# Side-chain swaps in a minibinder against a Bradyrhizobium UrcA family protein

The starting design was a helical minibinder of 94 residues that could not be placed with any confidence on its target, a UrcA family protein from Bradyrhizobium. All structures and binding outcomes here were computed, not measured.

Target sequence: MALAGLATVSVVFPTAAAELDPIFAAIERHRDLSADYTAAVDISSRLEVGPEFEAADAIAGDRCRALLDHADALIRLEPTTIAGAIALMRYFASLEEWQTPADRCEERDHPTADWHQTFLSTLASALEKKTVQG

Starting binder sequence: MNEKEQALKALLVSIAESKLKRDDLTEEEKENLIKFRDLIKNKMTPENAKTKEGKLEALKEILEFVKEYGKDMGFSDEKIENIAIFIEFVIEQV

A model of the two together, with the target as the first chain:
Amino acid sequence: MALAGLATVSVVFPTAAAELDPIFAAIERHRDLSADYTAAVDISSRLEVGPEFEAADAIAGDRCRALLDHADALIRLEPTTIAGAIALMRYFASLEEWQTPADRCEERDHPTADWHQTFLSTLASALEKKTVQG
Amino acid sequence: MNEKEQALKALLVSIAESKLKRDDLTEEEKENLIKFRDLIKNKMTPENAKTKEGKLEALKEILEFVKEYGKDMGFSDEKIENIAIFIEFVIEQV
């Protein structure tokens, strides 16, 4: 059937409404940054104390900072679709603490407030807008 | 359970479990957080989701727990209100 190949391609891509929702790309960036941080920590964790360790540890710190900065932006990014809001809730529910903007990273200007409070406010605003629009 | 209910369950459990990892909780806060987490897990089940009435009863029980014990779990008034908005949104969609 000629359409089978097209259906296969469609399965790889999100729906048209999801493609317009910026939250999906932001989630994927968070995944990439999480992987970058893990890879950097894997490198530093194999090294003995010394100059090579210090350099690798600095890279891991840079990756941690990038991940947490993006996580802080992500909790403030309003999904524009119900599908986006659902995806974001599931994604954050699956995260480890080191992937969130928890206030345990003292070398960063993270919110010291409960990040779940910020996240819930963003989602509530997005859902109210979708309810009004739908 | 539908996608909205599954997402709500996952988020509420995540909020409770994240808070439970803190080392500055009172015994009362810890106890109420455990009750909240367990209530969500025990009430938001495929069995209760078989009927509209079962879904609504589960969601309303969780909502009332948050309104009554939210401060005793260490949640701010704003956080309690936002959690309530989510639960009410899902209730409206049942």
């Amino acid at each position: 059937m000629a359409l089978a190949g097209l259906a296969t391609v469609s399965v790889v891509f999100p729906t048209a409404a999801a493609e317009l929702d910026p939250i999906f790309a932001a989630i994927e960036r968070h995944r990439d940054l999480s992987a970058d941080y893990t890879a950097a920590v894997d490198i530093s964790s194999r090294l003995e104390v010394g100059p090579e360790f210090e350099a690798a540890d600095a890279i891991a710190g840079d990756r941690c900072r990038a991940l947490l900065d993006h996580a802080d932006a992500l909790i403030r990014l309003e999904p524009t679709t119900i599908a986006g809001a659902i995806a974001l809730m599931r994604y954050f529910a699956s995260l480890e603490e080191w992937q969130t903007p928890a206030d345990r990273c003292e070398e960063r200007d993270h919110p010291t407030a409960d990040w779940h409070q910020t996240f819930l406010s963003t989602l509530a605003s997005a859902l109210e807008k979708k309810t009004v629009q739908g | 359970m539908n996608e909205k209910e599954q997402a709500l369950k996952a988020l509420l459990v995540s909020i409770a479990e994240s808070k439970l990892k803190r080392d500055d909780l009172t015994e009362e806060e810890k106890e109420n957080l455990i009750k909240f987490r367990d209530l969500i897990k025990n009430k938001m089940t495929p069995e209760n989701a078989k009927t509209k009435e079962g879904k609504l009863e589960a969601l309303k029980e969780i909502l009332e727990f948050v309104k009554e014990y939210g401060k005793d779990m260490g949640f701010s008034d704003e956080k309690i209100e936002n959690i309530a908005i989510f639960i009410e949104f899902v209730i409206e969609q049942v």

Each step altered the best binder so far, called the reference, and was judged against it.

## Step 1: N82→V

With N82→V, the binder ended up with worse predicted binding. The swap put a branched hydrophobic side chain in place of an amide on binder helix 5, but neither version docked reliably enough to show why that hurt.

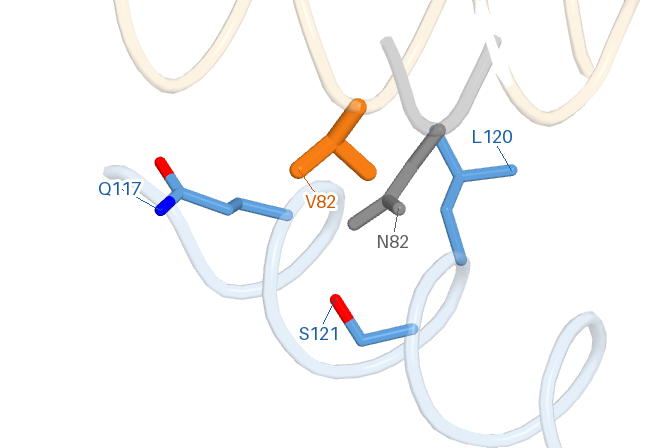
Binder swap N82→V, with the old side chain in gray, the new one in orange and target Q117, L120 and S121 in blue. Dashes in these pictures mark polar contacts in a single prediction; the discussion ignores those that don't recur across predictions.

## Step 2: A7→L

Predicted binding after A7→L was worse than that of the reference. Leucine added bulk to binder helix 1, though without a settled pose any crowding remained conjecture.

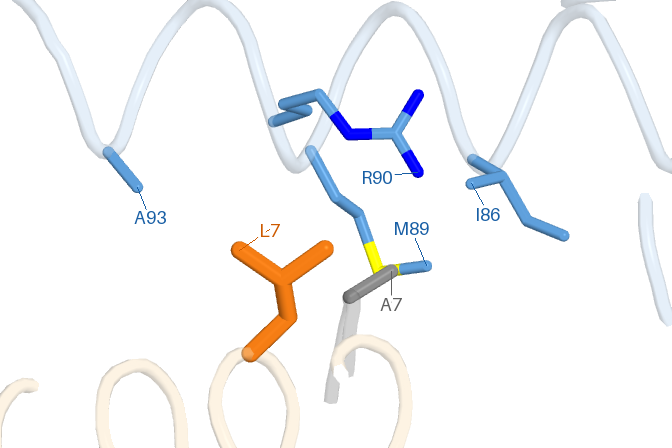
Binder swap A7→L with target I86, M89, R90 and A93.

## Step 3: I15→Y

The I15→Y swap registered as a computed regression from the reference. A large aromatic ring replaced an aliphatic side chain on binder helix 1, and the placement stayed uncertain.

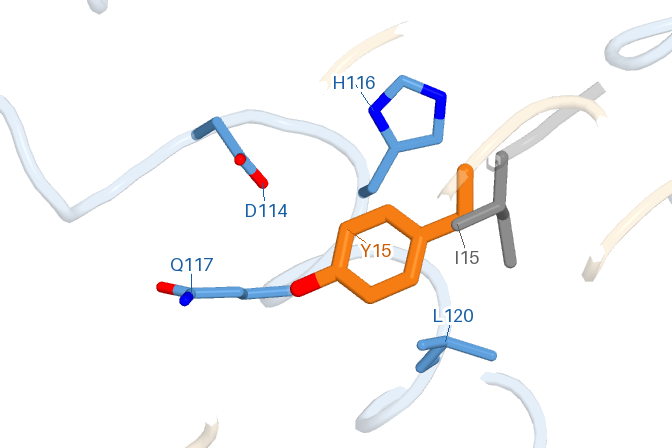
Binder swap I15→Y with target D114, H116, Q117 and L120.

## Step 4: I83→L

I83→L was binding-neutral in the prediction. Moving a branch point on binder helix 5 preserved size and hydrophobicity, which may be why little changed. Isoleucine stayed.

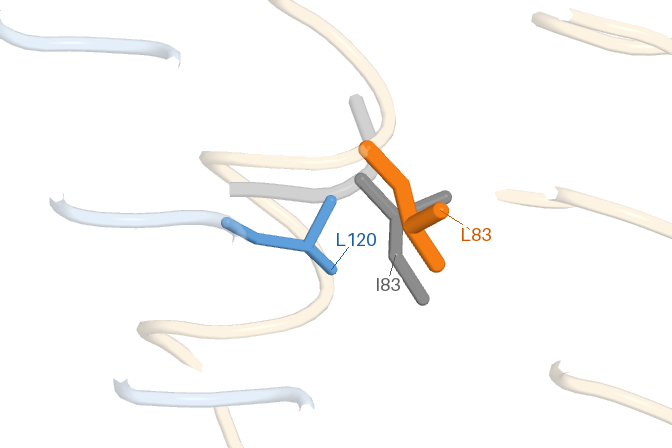
Binder swap I83→L with target L120.

## Step 5: I15→N

In the I15→N variant, modelled recognition of the target was poorer. A small amide had now fared worse than isoleucine, as had a large ring, with no trustworthy contacts to explain either.

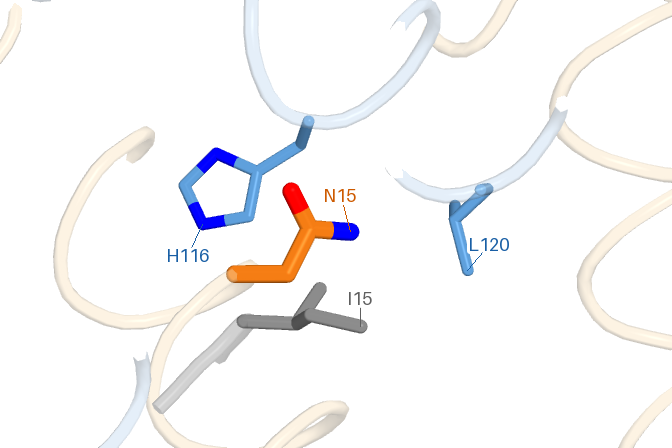
Binder swap I15→N with target H116 and L120.

## Step 6: I15→V and I83→F

With the reference as the baseline, I15→V plus I83→F lowered predicted affinity. One hydrophobic side chain shrank and the other grew, and their effects could not be separated. The starting design, still without a defined pose, remained the reference.

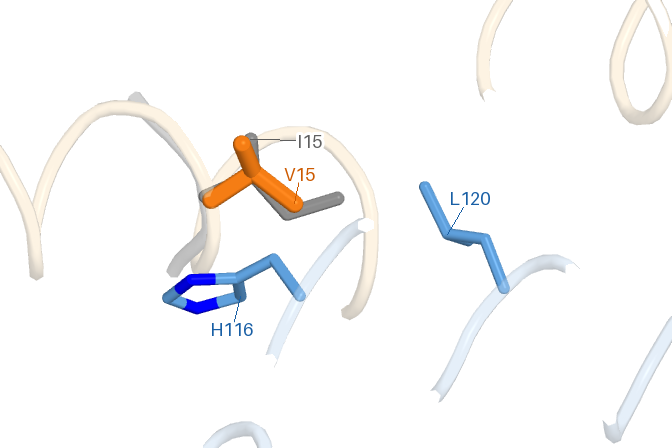
Binder swap I15→V with target H116 and L120.

## Step 7: A10→E

As for A10→E, the binder was predicted to bind far better. It now docked confidently, with the new glutamate on helix 1 forming a salt bridge to target R90. Alanine had offered that arginine no partner, so the charge pair plausibly fixed the helix in register. This design became the reference.

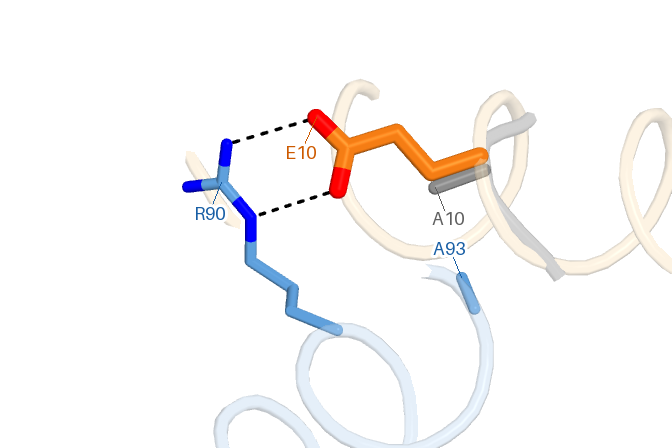
Binder swap A10→E with target R90 and A93.

## Step 8: K4→L and D24→H

Computed binding after K4→L and D24→H was better than that of the reference, and both were carried forward. On binder helix 1, leucine lay against target I86 as lysine had, while binder loop position 24 made no lasting target contact in either form. A hydrophobic partner probably suited I86 better than a charged one, but neither swap was tried alone.

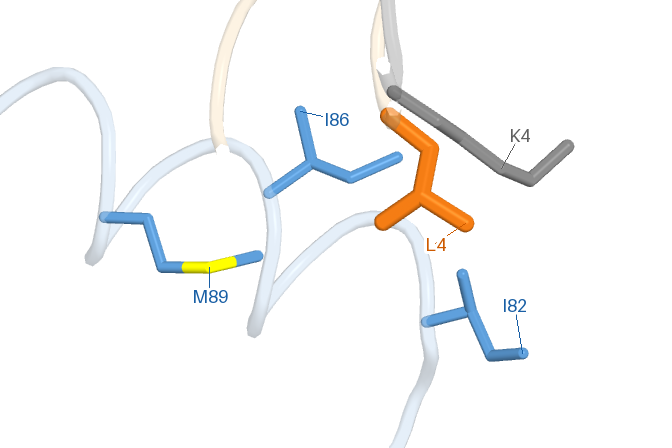
Binder swap K4→L with target I82, I86 and M89.

## Step 9: E10→K

E10→K came out as a predicted regression from the reference. The salt bridge to target R90 disappeared, and the lysine rested on target A93, presumably disfavored beside another positive charge.

Contacts shifted all along helix 1. Binder E3 moved from target I86 to R90, binder L4 and L11 picked up target M89 and F92 respectively, and binder A7 and S14 lost target I86 and A93. Glutamate was kept.

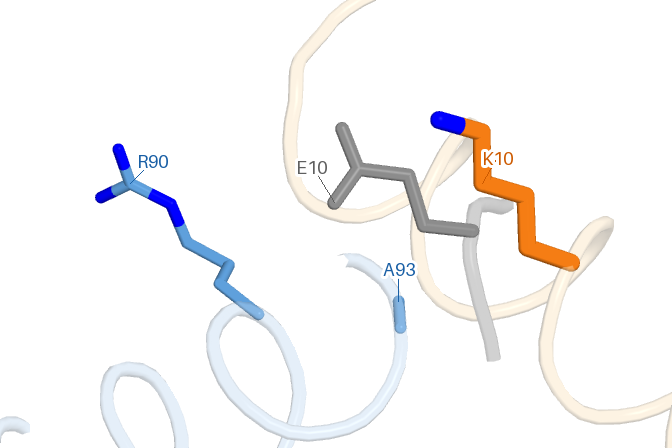
Binder swap E10→K with target R90 and A93.

## Step 10: I85→M

I85→M was neutral for modelled binding and was not retained. Methionine on binder helix 5 covered target A124 as isoleucine had, suggesting that either hydrophobic shape would serve. Binder F86 lost touch with target L123 at no evident cost.

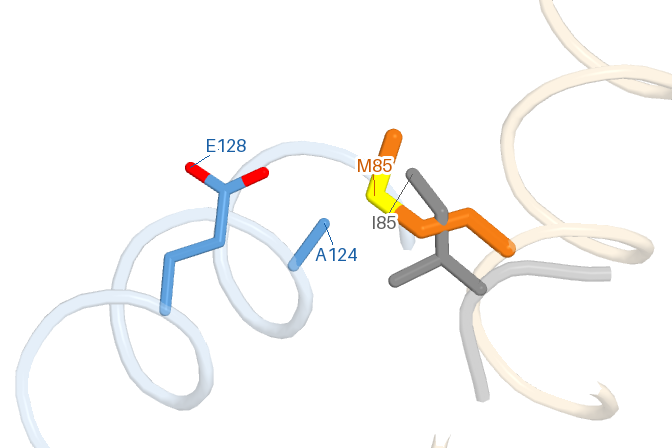
Binder swap I85→M with target A124 and E128.

## Step 11: A7→D and F89→A

In the variant carrying A7→D and F89→A, predicted recognition was far poorer, and no reliable pose survived. Binder A7 had nestled against target I86, M89 and R90, while binder F89 on helix 5 had covered target I82 and L127. Burying a carboxylate or removing the ring could each have done the damage.

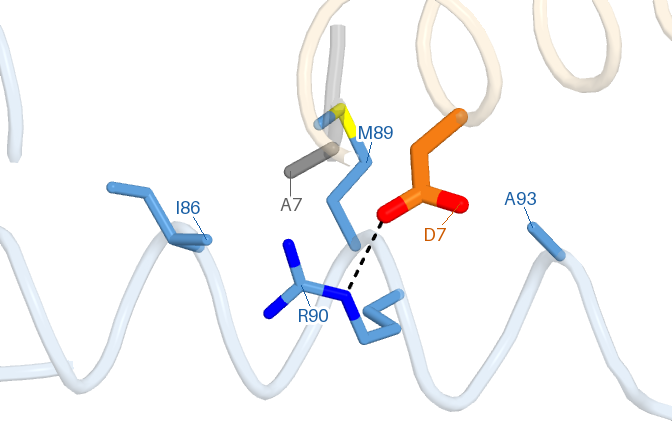
Binder swap A7→D with target I86, M89, R90 and A93.

## Step 12: L11→K

Relative to the reference, L11→K sharply lowered computed affinity. The leucine on binder helix 1 had packed against target M89 and F119, whereas the lysine variant could not be placed confidently. That nonpolar patch probably offered nothing to compensate for burying a charge.

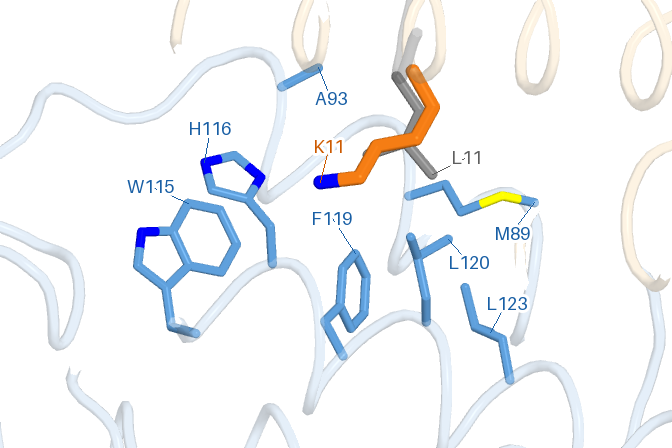
Binder swap L11→K with target residues including M89, F119, L120 and L123.

## Step 13: A7→E and E78→I

With A7→E and E78→I together, the binder ended up binding far worse in the prediction, and its docking became uncertain. Binder E78 on helix 5 had leaned on target Q117 and made a hydrogen bond to it, which an isoleucine side chain cannot do. Binder position 7 again received an acid where a methyl group had fitted. Either change might have been responsible.

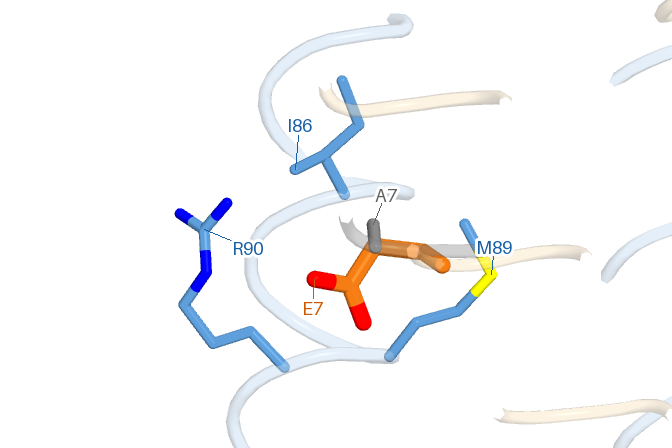
Binder swap A7→E with target I86, M89 and R90.

## Step 14: Q6→E

Predicted binding after Q6→E was on par with that of the reference. Glutamine on binder helix 1 had rested against target R90, and glutamate turned that contact into a salt bridge. With binder E10 already engaging the arginine, a second acid perhaps had little to add. Glutamine stayed.

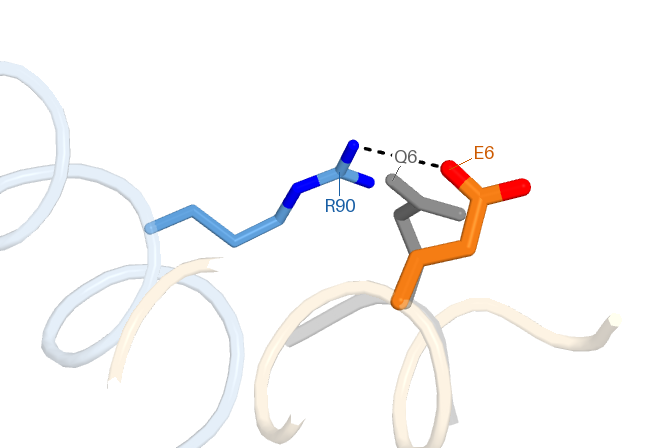
Binder swap Q6→E with target R90.

## Step 15: E92→K

E92→K registered no real change in computed binding and was set aside. Neither side chain at this position on binder helix 5 held a persistent target contact, which likely explained why reversing the charge was tolerated.

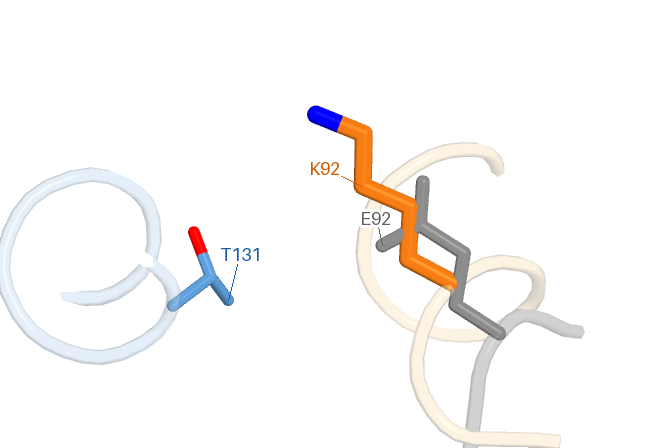
Binder swap E92→K with target T131.

## Step 16: N82→H

N82→H was predicted to be binding-neutral. Asparagine had touched target L120 and hydrogen-bonded to target S121, whereas histidine lay across target L120, S121 and A124 without that bond. Binder F86 also lost its contact with target L123. Broader packing may have balanced these losses, and the reference was unchanged.

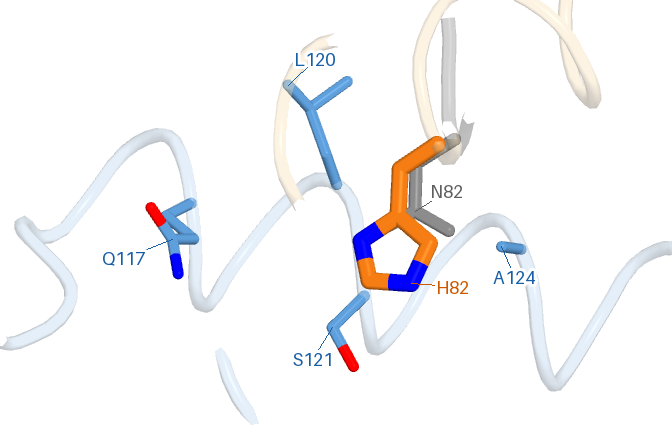
Binder swap N82→H with target Q117, L120, S121 and A124.

## Step 17: A7→T

In the A7→T variant, modelled recognition was far poorer. Alanine's seat against target I86, M89 and R90 gave way to an unresolved pose, although threonine is uncharged and only modestly larger. Lack of room was the simplest reading, consistent with the earlier leucine and with both acids, though the acids came with second swaps.

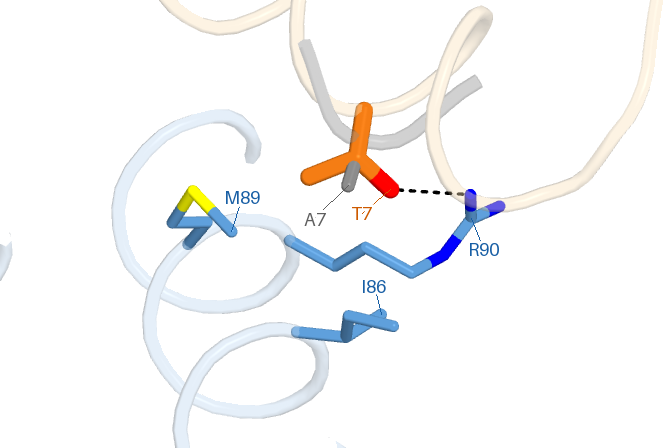
Binder swap A7→T with target I86, M89 and R90.

## Step 18: F86→A

Against the reference, F86→A raised predicted affinity, and the swap was kept. The ring on binder helix 5 had contacted target L120, L123 and L127, while alanine only grazed L127. Binder N82 gained packing against target A124 and lost its hydrogen bond to target S121. These contacts did not readily explain the gain, though removing the ring may have let the helix settle more comfortably.

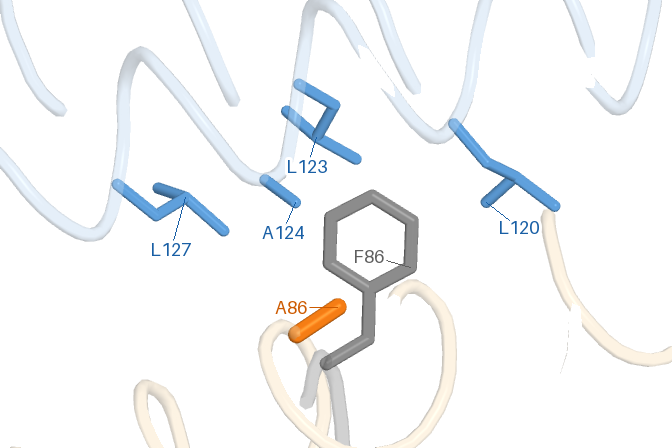
Binder swap F86→A with target L120, L123, A124 and L127.

## The design with K4→L, A10→E, D24→H and F86→A

The best design overall carried these four swaps. Its predicted binding was far better than that of the start, with a confident interface built mainly from binder helices 1 and 5.

Final binder sequence: MNELEQALKELLVSIAESKLKRDHLTEEEKENLIKFRDLIKNKMTPENAKTKEGKLEALKEILEFVKEYGKDMGFSDEKIENIAIAIEFVIEQV

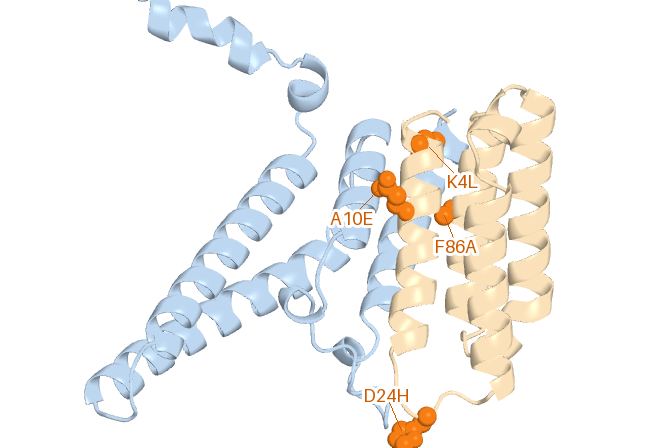
The whole final complex, with the target in pale blue, the binder in pale orange and side chains that differ from the start as orange spheres.

## What this target wants from a binder

On binder helix 1, the predictions favored glutamate at 10 to pair with target R90, a side chain as small as alanine at 7, and leucine at 11 against target M89 and F119. Isoleucine at binder 15, lying on target H116 and L120, was never bettered, although alternatives were tried only before a pose emerged. Leucine at binder 4 seemed to suit target I86, but its benefit could not be separated from D24→H.

On helix 5, the favored design met target Q117 with binder E78 and K79, and covered target L120 and A124 with binder N82, I83 and I85. Binder F89 lay on target I82 and L127, while alanine was preferred to phenylalanine at binder 86. Salt bridges from binder K79 to target D114 and from binder loop residue R22 to target E106 were present but untested.

The predictions argued against lysine at binder 10 or 11 and against added bulk at 7, and gave reason for caution in removing binder E78 or F89. A second acid for target R90 brought no predicted gain, nor did reversing a charge that made no steady contact.